Client: Which surface of the target does this minibinder cover?

Consultant: It covers a patch of helices and loops on the BRCT domain of DNA ligase from Thermotoga sp., where hydrophobic side chains lie among charged ones. Every structure and effect on binding discussed here comes from computation, not from measurement.

Client: The target sequence is: MKLDILKGLTFAVTGTLKNFTREEIVEFFEKLGAKVVNSVSRNTDYLIVGENPGSKYEKAKMLKVKTMSEEEFLEFVRKRAELKGYNFDE

The starting binder, 85 residues long, is: NLFKYKIKVENAGDIDEVAKEFERVVEEIIEEYLPKNELDKAIQLVLEAFVLLLVAIPKKNKAELINILLRLIHEVERRFKEANQ

Here is the predicted structure of the unmutated complex.
């Protein structure tokens, strides 16, 4: 079962993330409905950029694929959840 | 938006309090849906609880909350698998 918070979005990951292994962040993406790819293409919506990014970062720049840091990604998820109607009510 | 399970967090900046409440809610979900063998619904509700907590917590704690979610999803899946084999 997956939520639709990231449905319709395709992500790639490069570099070393501060808070996650690559496997952990991929599982998180997939549980929220995203597709994760190993190679950046024009169809990649965002590249998540960790420390010491490699050739995927250069390819994303050439293809003008949007990038975000790990922290920016987490905030992106929060904002998208709010737009989908998920709110904390007391 | 009323979530089916009451989530009680007095200090959303206290990740240990948040984790304990998340775990308590997941246990309630398991108690309701494990006897029905409704894994998909249970996971959906766990993810809904997670999103509600994610919206409430400060930025510094979001990565830890995600790690807690992944552990809890795996635990729910394990409990359903064992109960139905």
């Amino acid at each position: 079962m997956k939520l639709d918070i990231l449905k319709g979005l395709t992500f790639a990951v490069t570099g070393t993330l501060k808070n996650f292994t690559r496997e952990e962040i991929v599982e998180f993406f997939e549980k929220l409905g995203a597709k994760v790819v190993n190679s950046v293409s024009r169809n990649t919506d965002y590249l998540i950029v960790g420390e010491n990014p490699g050739s995927k970062y250069e390819k994303a720049k050439m293809l003008k694929v949007k990038t975000m840091s790990e922290e920016e990604f987490l905030e992106f998820v929060r904002k998208r959840a709010e737009l989908k109607g998920y709110n904390f009510d007391e | 938006n009323l979530f089916k399970y009451k989530i009680k967090v007095e200090n959303a900046g206290d990740i240990d309090e948040v984790a304990k409440e998340f775990e308590r809610v997941v246990e309630e979900i398991i108690e309701e849906y494990l006897p029905k063998n409704e894994l998909d619904k249970a996971i959906q509700l766990v993810l809904e609880a997670f999103v509600l907590l994610l919206v409430a917590i400060p930025k510094k704690n979001k990565a830890e909350l995600i790690n807690i979610l992944l552990r809890l999803i795996h635990e729910v899946e394990r409990r359903f698998k064992e109960a139905n084999q």

What does L47A, in the binder's second helix, do in the opening round?

Consultant: The predicted effect is negative. Alanine removes most of a hydrophobic side chain, but neither design can be placed reliably on the target, so contacts offer no explanation.

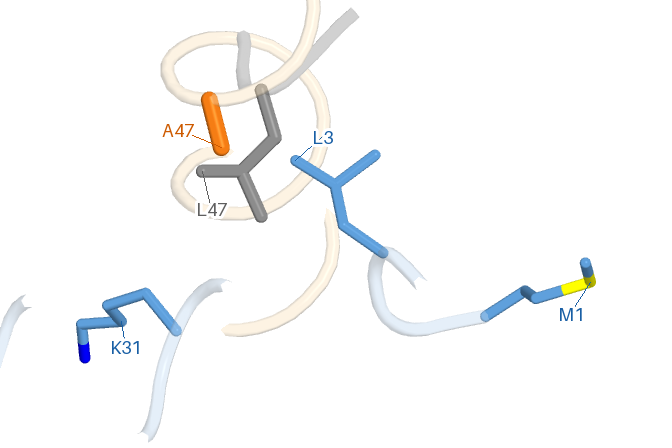
Binder substitution L47A with target Met1, Leu3 and Lys31, showing the old side chain in gray, the new one in orange and target residues in blue. These views use one predicted model apiece and draw its polar contacts as dashes; a bond that most other predictions lack is treated as absent in the text.

Client: What about L70N, in the third helix?

Consultant: It is predicted to weaken binding. A polar amide replaces a nonpolar group, with the binder's placement still uncertain.

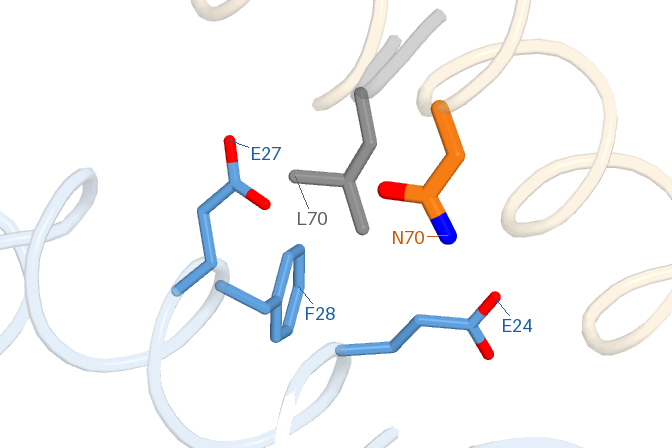
Binder substitution L70N with target Glu24, Glu27 and Phe28.

Client: And V55L, in the second helix?

Consultant: Predicted binding is reduced. Leucine adds only one carbon, and without a dependable pose the cause is unclear.

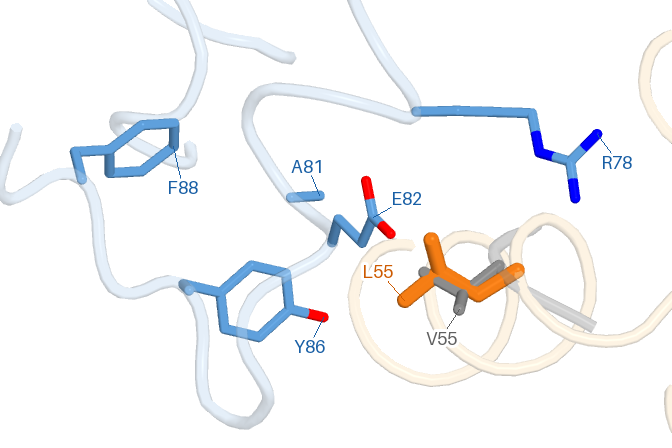
Binder substitution V55L with target Arg78, Ala81, Glu82, Tyr86 and Phe88.

Client: How does I43W fare, in the same helix?

Consultant: It is expected to reduce affinity. The bulky ring brings no settled pose to interpret, and the starting design remains the current lead.

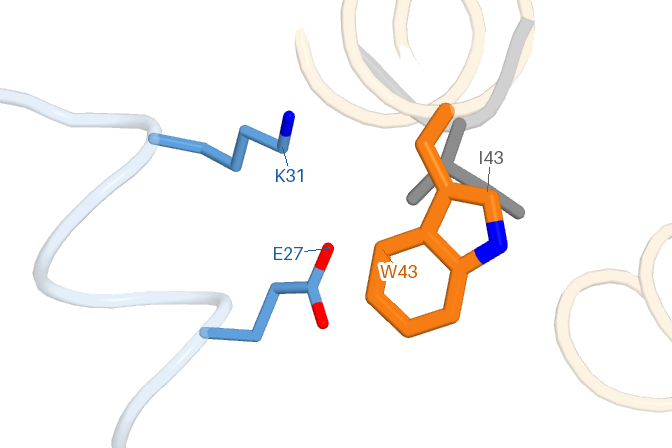
Binder substitution I43W with target Glu27 and Lys31.

Client: What about I66V, in the third helix?

Consultant: The predicted effect is positive, making this the current lead. The binder now has a credible pose, with its Val66 against target Asn19, Phe20 and Leu74. Valine is one carbon smaller and may fit there more easily, though isoleucine's contacts are unknown.

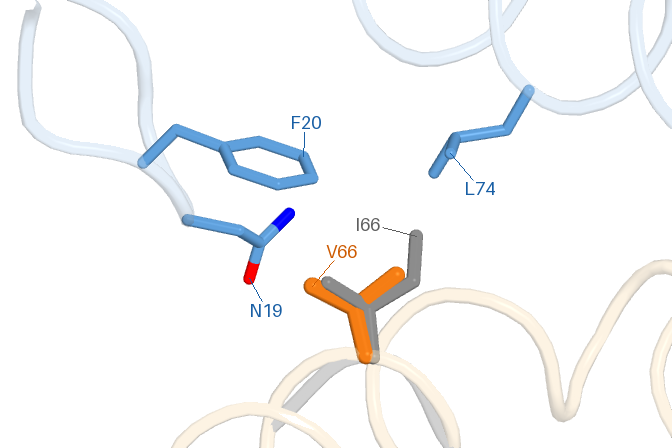
Binder substitution I66V with target Asn19, Phe20 and Leu74.

Client: What does L47E do?

Consultant: It is predicted to be very damaging. Binder Leu47 rests against target Phe28 and Lys31, whereas glutamate leaves no reliable pose. Since alanine also fares worse, this position probably needs a sizeable hydrophobic side chain, despite the nearby positive charge.

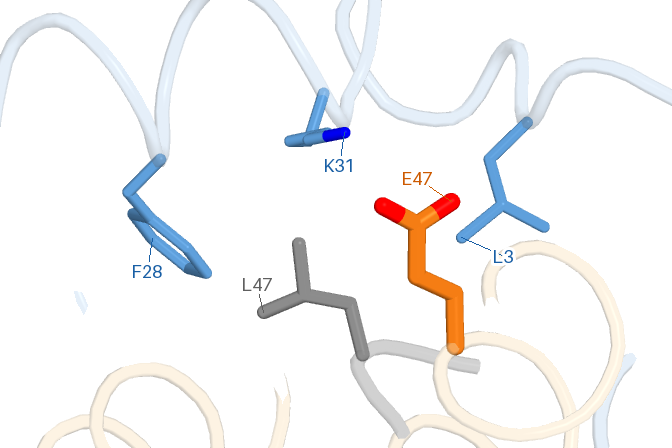
Binder substitution L47E with target Leu3, Phe28 and Lys31.

Client: And D40R, in the second helix?

Consultant: Predicted binding is sharply reduced. Binder Asp40 only grazes target Lys31, yet with arginine the placement becomes uncertain. A long, positive side chain may repel that lysine or crowd the site.

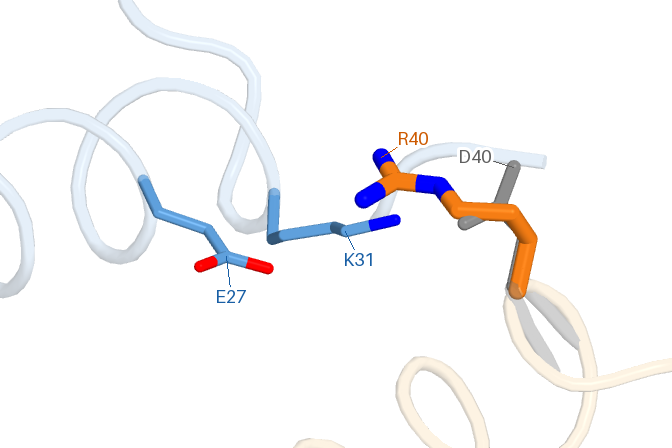
Binder substitution D40R with target Glu27 and Lys31.

Client: What happens with N67K, in the third helix?

Consultant: It is expected to enhance affinity greatly, and joins I66V in the current lead. Binder Asn67 hardly reaches target Asn19. Lysine hydrogen-bonds to that residue's backbone, lies against target Phe20 and forms a salt bridge with target Glu24, so both its length and its charge plausibly help.

The binder also shifts. Its Asp40 meets target Met1, its Ala63 meets target Asn19, and its Leu47 trades target Phe28 for Leu3. Meanwhile its Gln44 loses a hydrogen bond to the target's Met1 backbone, and its Val51 leaves target Ile5.

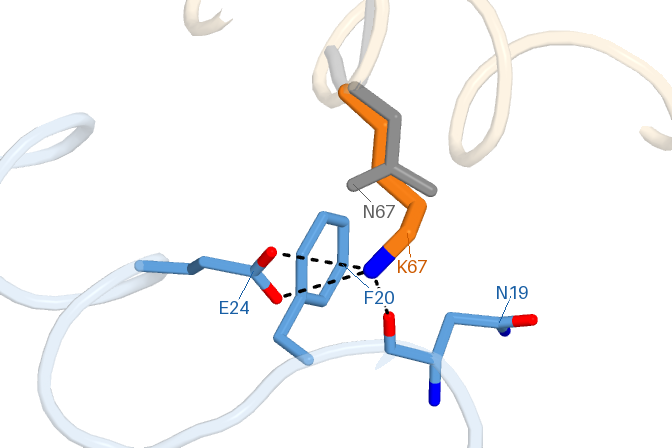
Binder substitution N67K with target Asn19, Phe20 and Glu24.

Client: And N1S, at the binder's amino terminus?

Consultant: Predicted binding is essentially unchanged, so the current lead stands. Binder Asn1 brushes target Asn87 and serine makes no lasting contact, suggesting that this position contributes little.

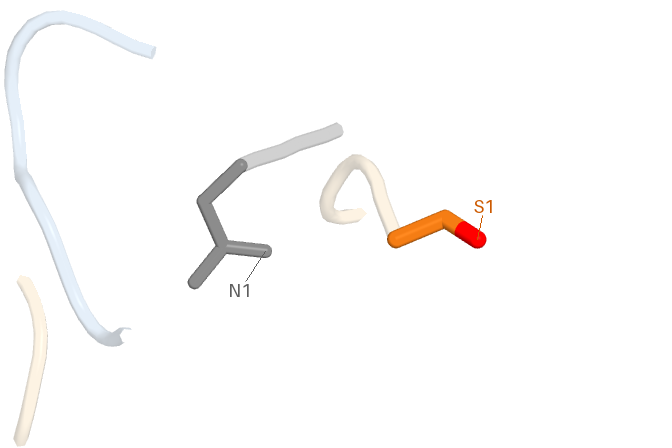
Binder substitution N1S, with no target residue close enough to draw.

Client: How does E77Y fare, in the third helix?

Consultant: The predicted effect is strongly negative. Binder Glu77 forms a salt bridge with target Lys31, which tyrosine exchanges for a hydrogen bond to target Glu27. The binder moves, gaining contacts with target Phe28, Ile5 and the Lys31 backbone while losing others with Met1 and Leu3. Those gains apparently cannot replace the charge pair.

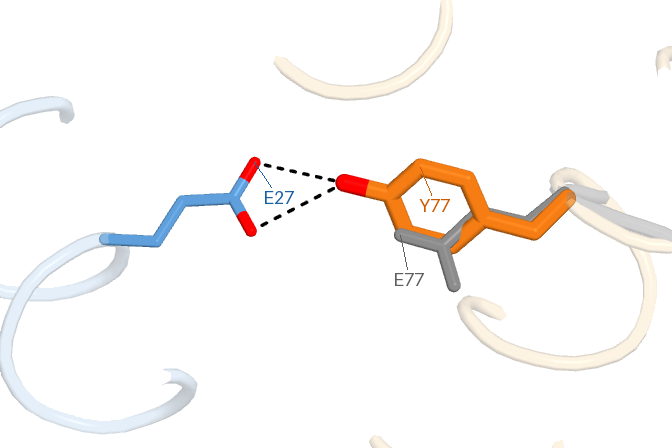
Binder substitution E77Y with target Glu27.

Client: This round applies L70N again, now to the current lead. What follows?

Consultant: It is predicted to weaken binding greatly. Binder Leu70 lies against target Glu24 and Glu27. Asparagine instead hydrogen-bonds to target Glu24 and the Asn19 backbone, in a shifted pose that loses packing against target Met1, Leu3 and Asn19. Glutamates have nonpolar stems, and covering them may be worth more than hydrogen bonds that must compete with water.

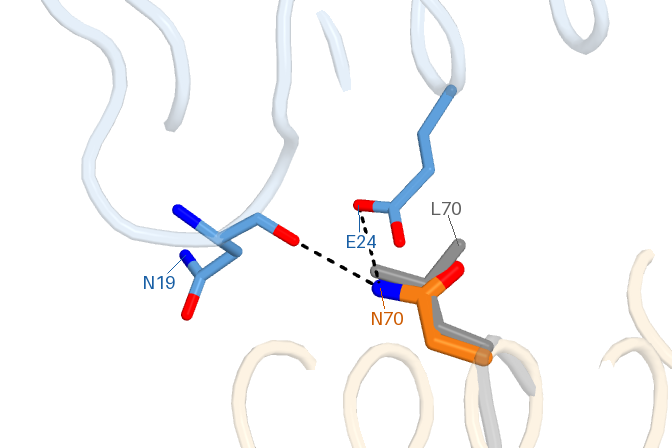
Binder substitution L70N with target Asn19 and Glu24.

Client: What about A56L, in the second helix?

Consultant: That is expected to reduce affinity substantially. Binder Ala56 sits against target Phe88, while leucine holds no steady contact. Binder Ile7 and Val9 also lose that ring, and binder Leu52 loses target Tyr86. The larger side chain probably displaces this target loop.

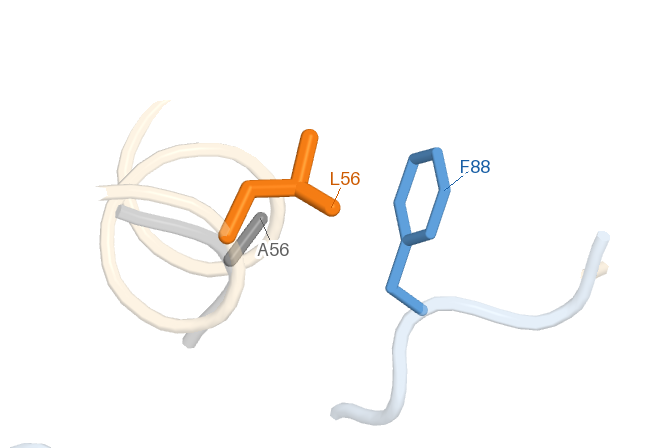
Binder substitution A56L with target Phe88.

Client: And L54F, in the same helix?

Consultant: Predicted binding is improved, and the substitution is carried into the current lead. Binder Leu54 touches target Val77, whereas phenylalanine spans target Leu74, Val77 and Arg78, likely covering that helix more fully. Binder Val51 also regains target Ile5. Binder Lys62 loses contact with target Leu74, but its charge no longer sits close to that of target Arg78, which may ease repulsion.

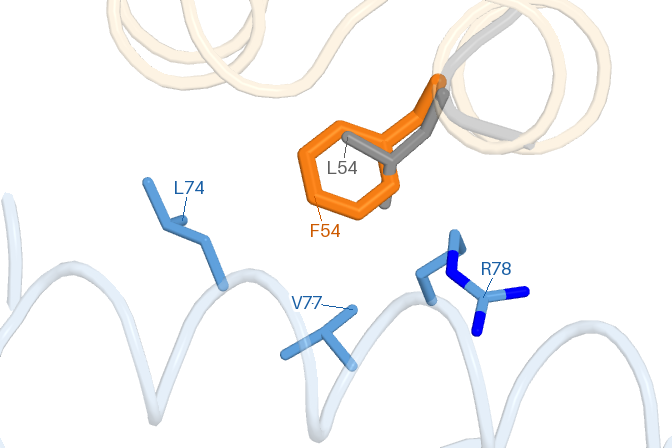
Binder substitution L54F with target Leu74, Val77 and Arg78.

Client: What does K59P do, in the third helix?

Consultant: It is predicted to be tolerated, with no gain, so it is not kept. Binder Lys59 only skims target Glu75, and proline has no stable contact, so there seems little to lose.

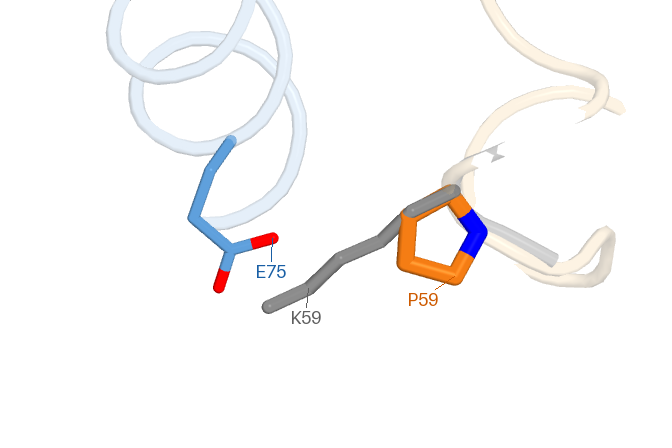
Binder substitution K59P with target Glu75.

Client: How about L52K, in the second helix?

Consultant: The predicted effect is neutral, and leucine stays. Binder Leu52 leans on target Tyr86, while lysine lies against target Asn87 and hydrogen-bonds to its backbone. The exchange appears roughly even.

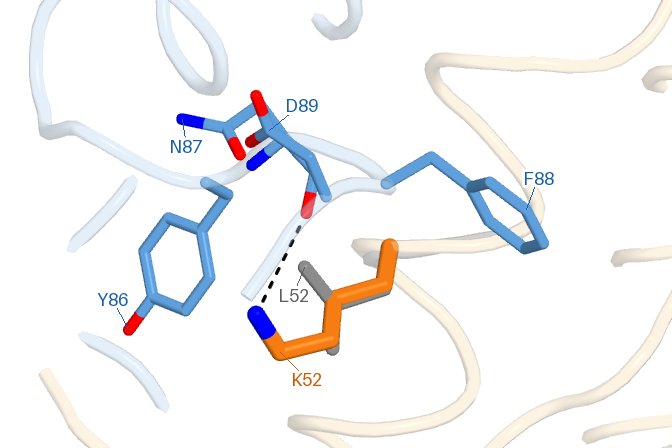
Binder substitution L52K with target Tyr86, Asn87, Phe88 and Asp89.

Client: And F50M, nearby?

Consultant: Predicted binding is about the same, leaving the current lead in place. Both side chains meet target Phe28, suggesting that a flexible hydrophobic group can stand in for the ring. Binder Glu48 gains contacts with target Leu3 and Tyr86, without evident net benefit.

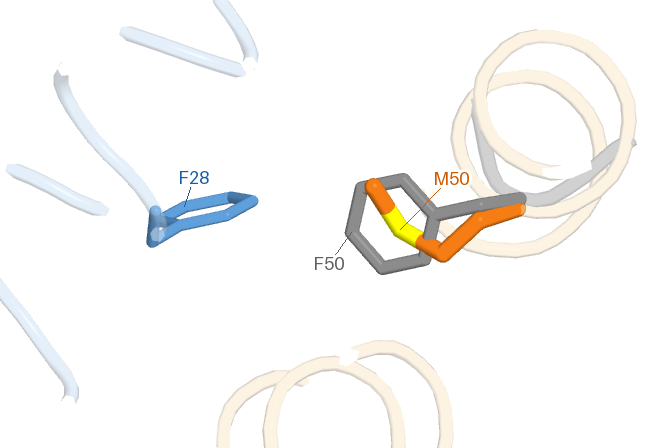
Binder substitution F50M with target Phe28.

Client: What happens with D40T?

Consultant: It is predicted to be tolerated, but offers no advantage and is not kept. Threonine touches target Met1 as aspartate does, while binder Leu39 gains that contact and binder Gln44 loses it. A negative charge seems dispensable here, so arginine's earlier penalty probably reflects its own charge or size.

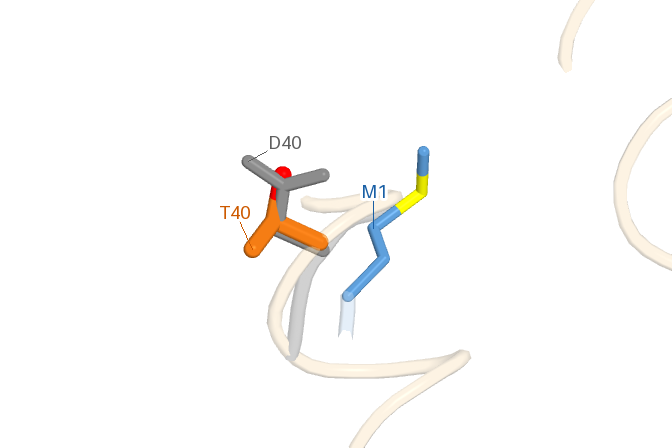
Binder substitution D40T with target Met1.

Client: Which design is best overall?

Consultant: The one combining I66V, N67K and L54F, which has a confidently modelled interface and is predicted to bind far better than the start. Its sequence is: NLFKYKIKVENAGDIDEVAKEFERVVEEIIEEYLPKNELDKAIQLVLEAFVLLFVAIPKKNKAELVKILLRLIHEVERRFKEANQ

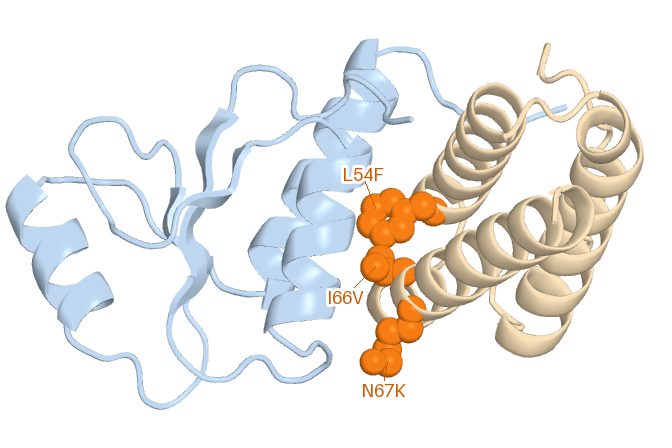
The whole final complex, with the target in pale blue, the binder in pale orange and side chains that differ from the start as orange spheres.

Client: So what does this target want from a binder?

Consultant: The predictions favor two helices presenting a close-fitting hydrophobic face, supported by complementary charges. On the binder's third helix, that means a compact Val66 against target Phe20 and Phe28, and a nonpolar Leu70 against target Glu24 and Glu27. It also means a long, positive Lys67 for target Glu24 and a negative Glu77 for target Lys31.

On the binder's second helix, they favor a hydrophobic Leu47 by target Leu3 and Lys31, an aromatic Phe54 across target Leu74, Val77 and Arg78, and a small Ala56 beside target Phe88. Binder positions 1, 50, 52 and 59 look more forgiving, though each has only one substitution as evidence.

They argue against arginine at binder position 40, extra bulk at 56 and, less clearly, at 43 and 55. They also disfavor shrinking or charging position 47, and trading the packing at 70 or the salt bridge at 77 for hydrogen bonds.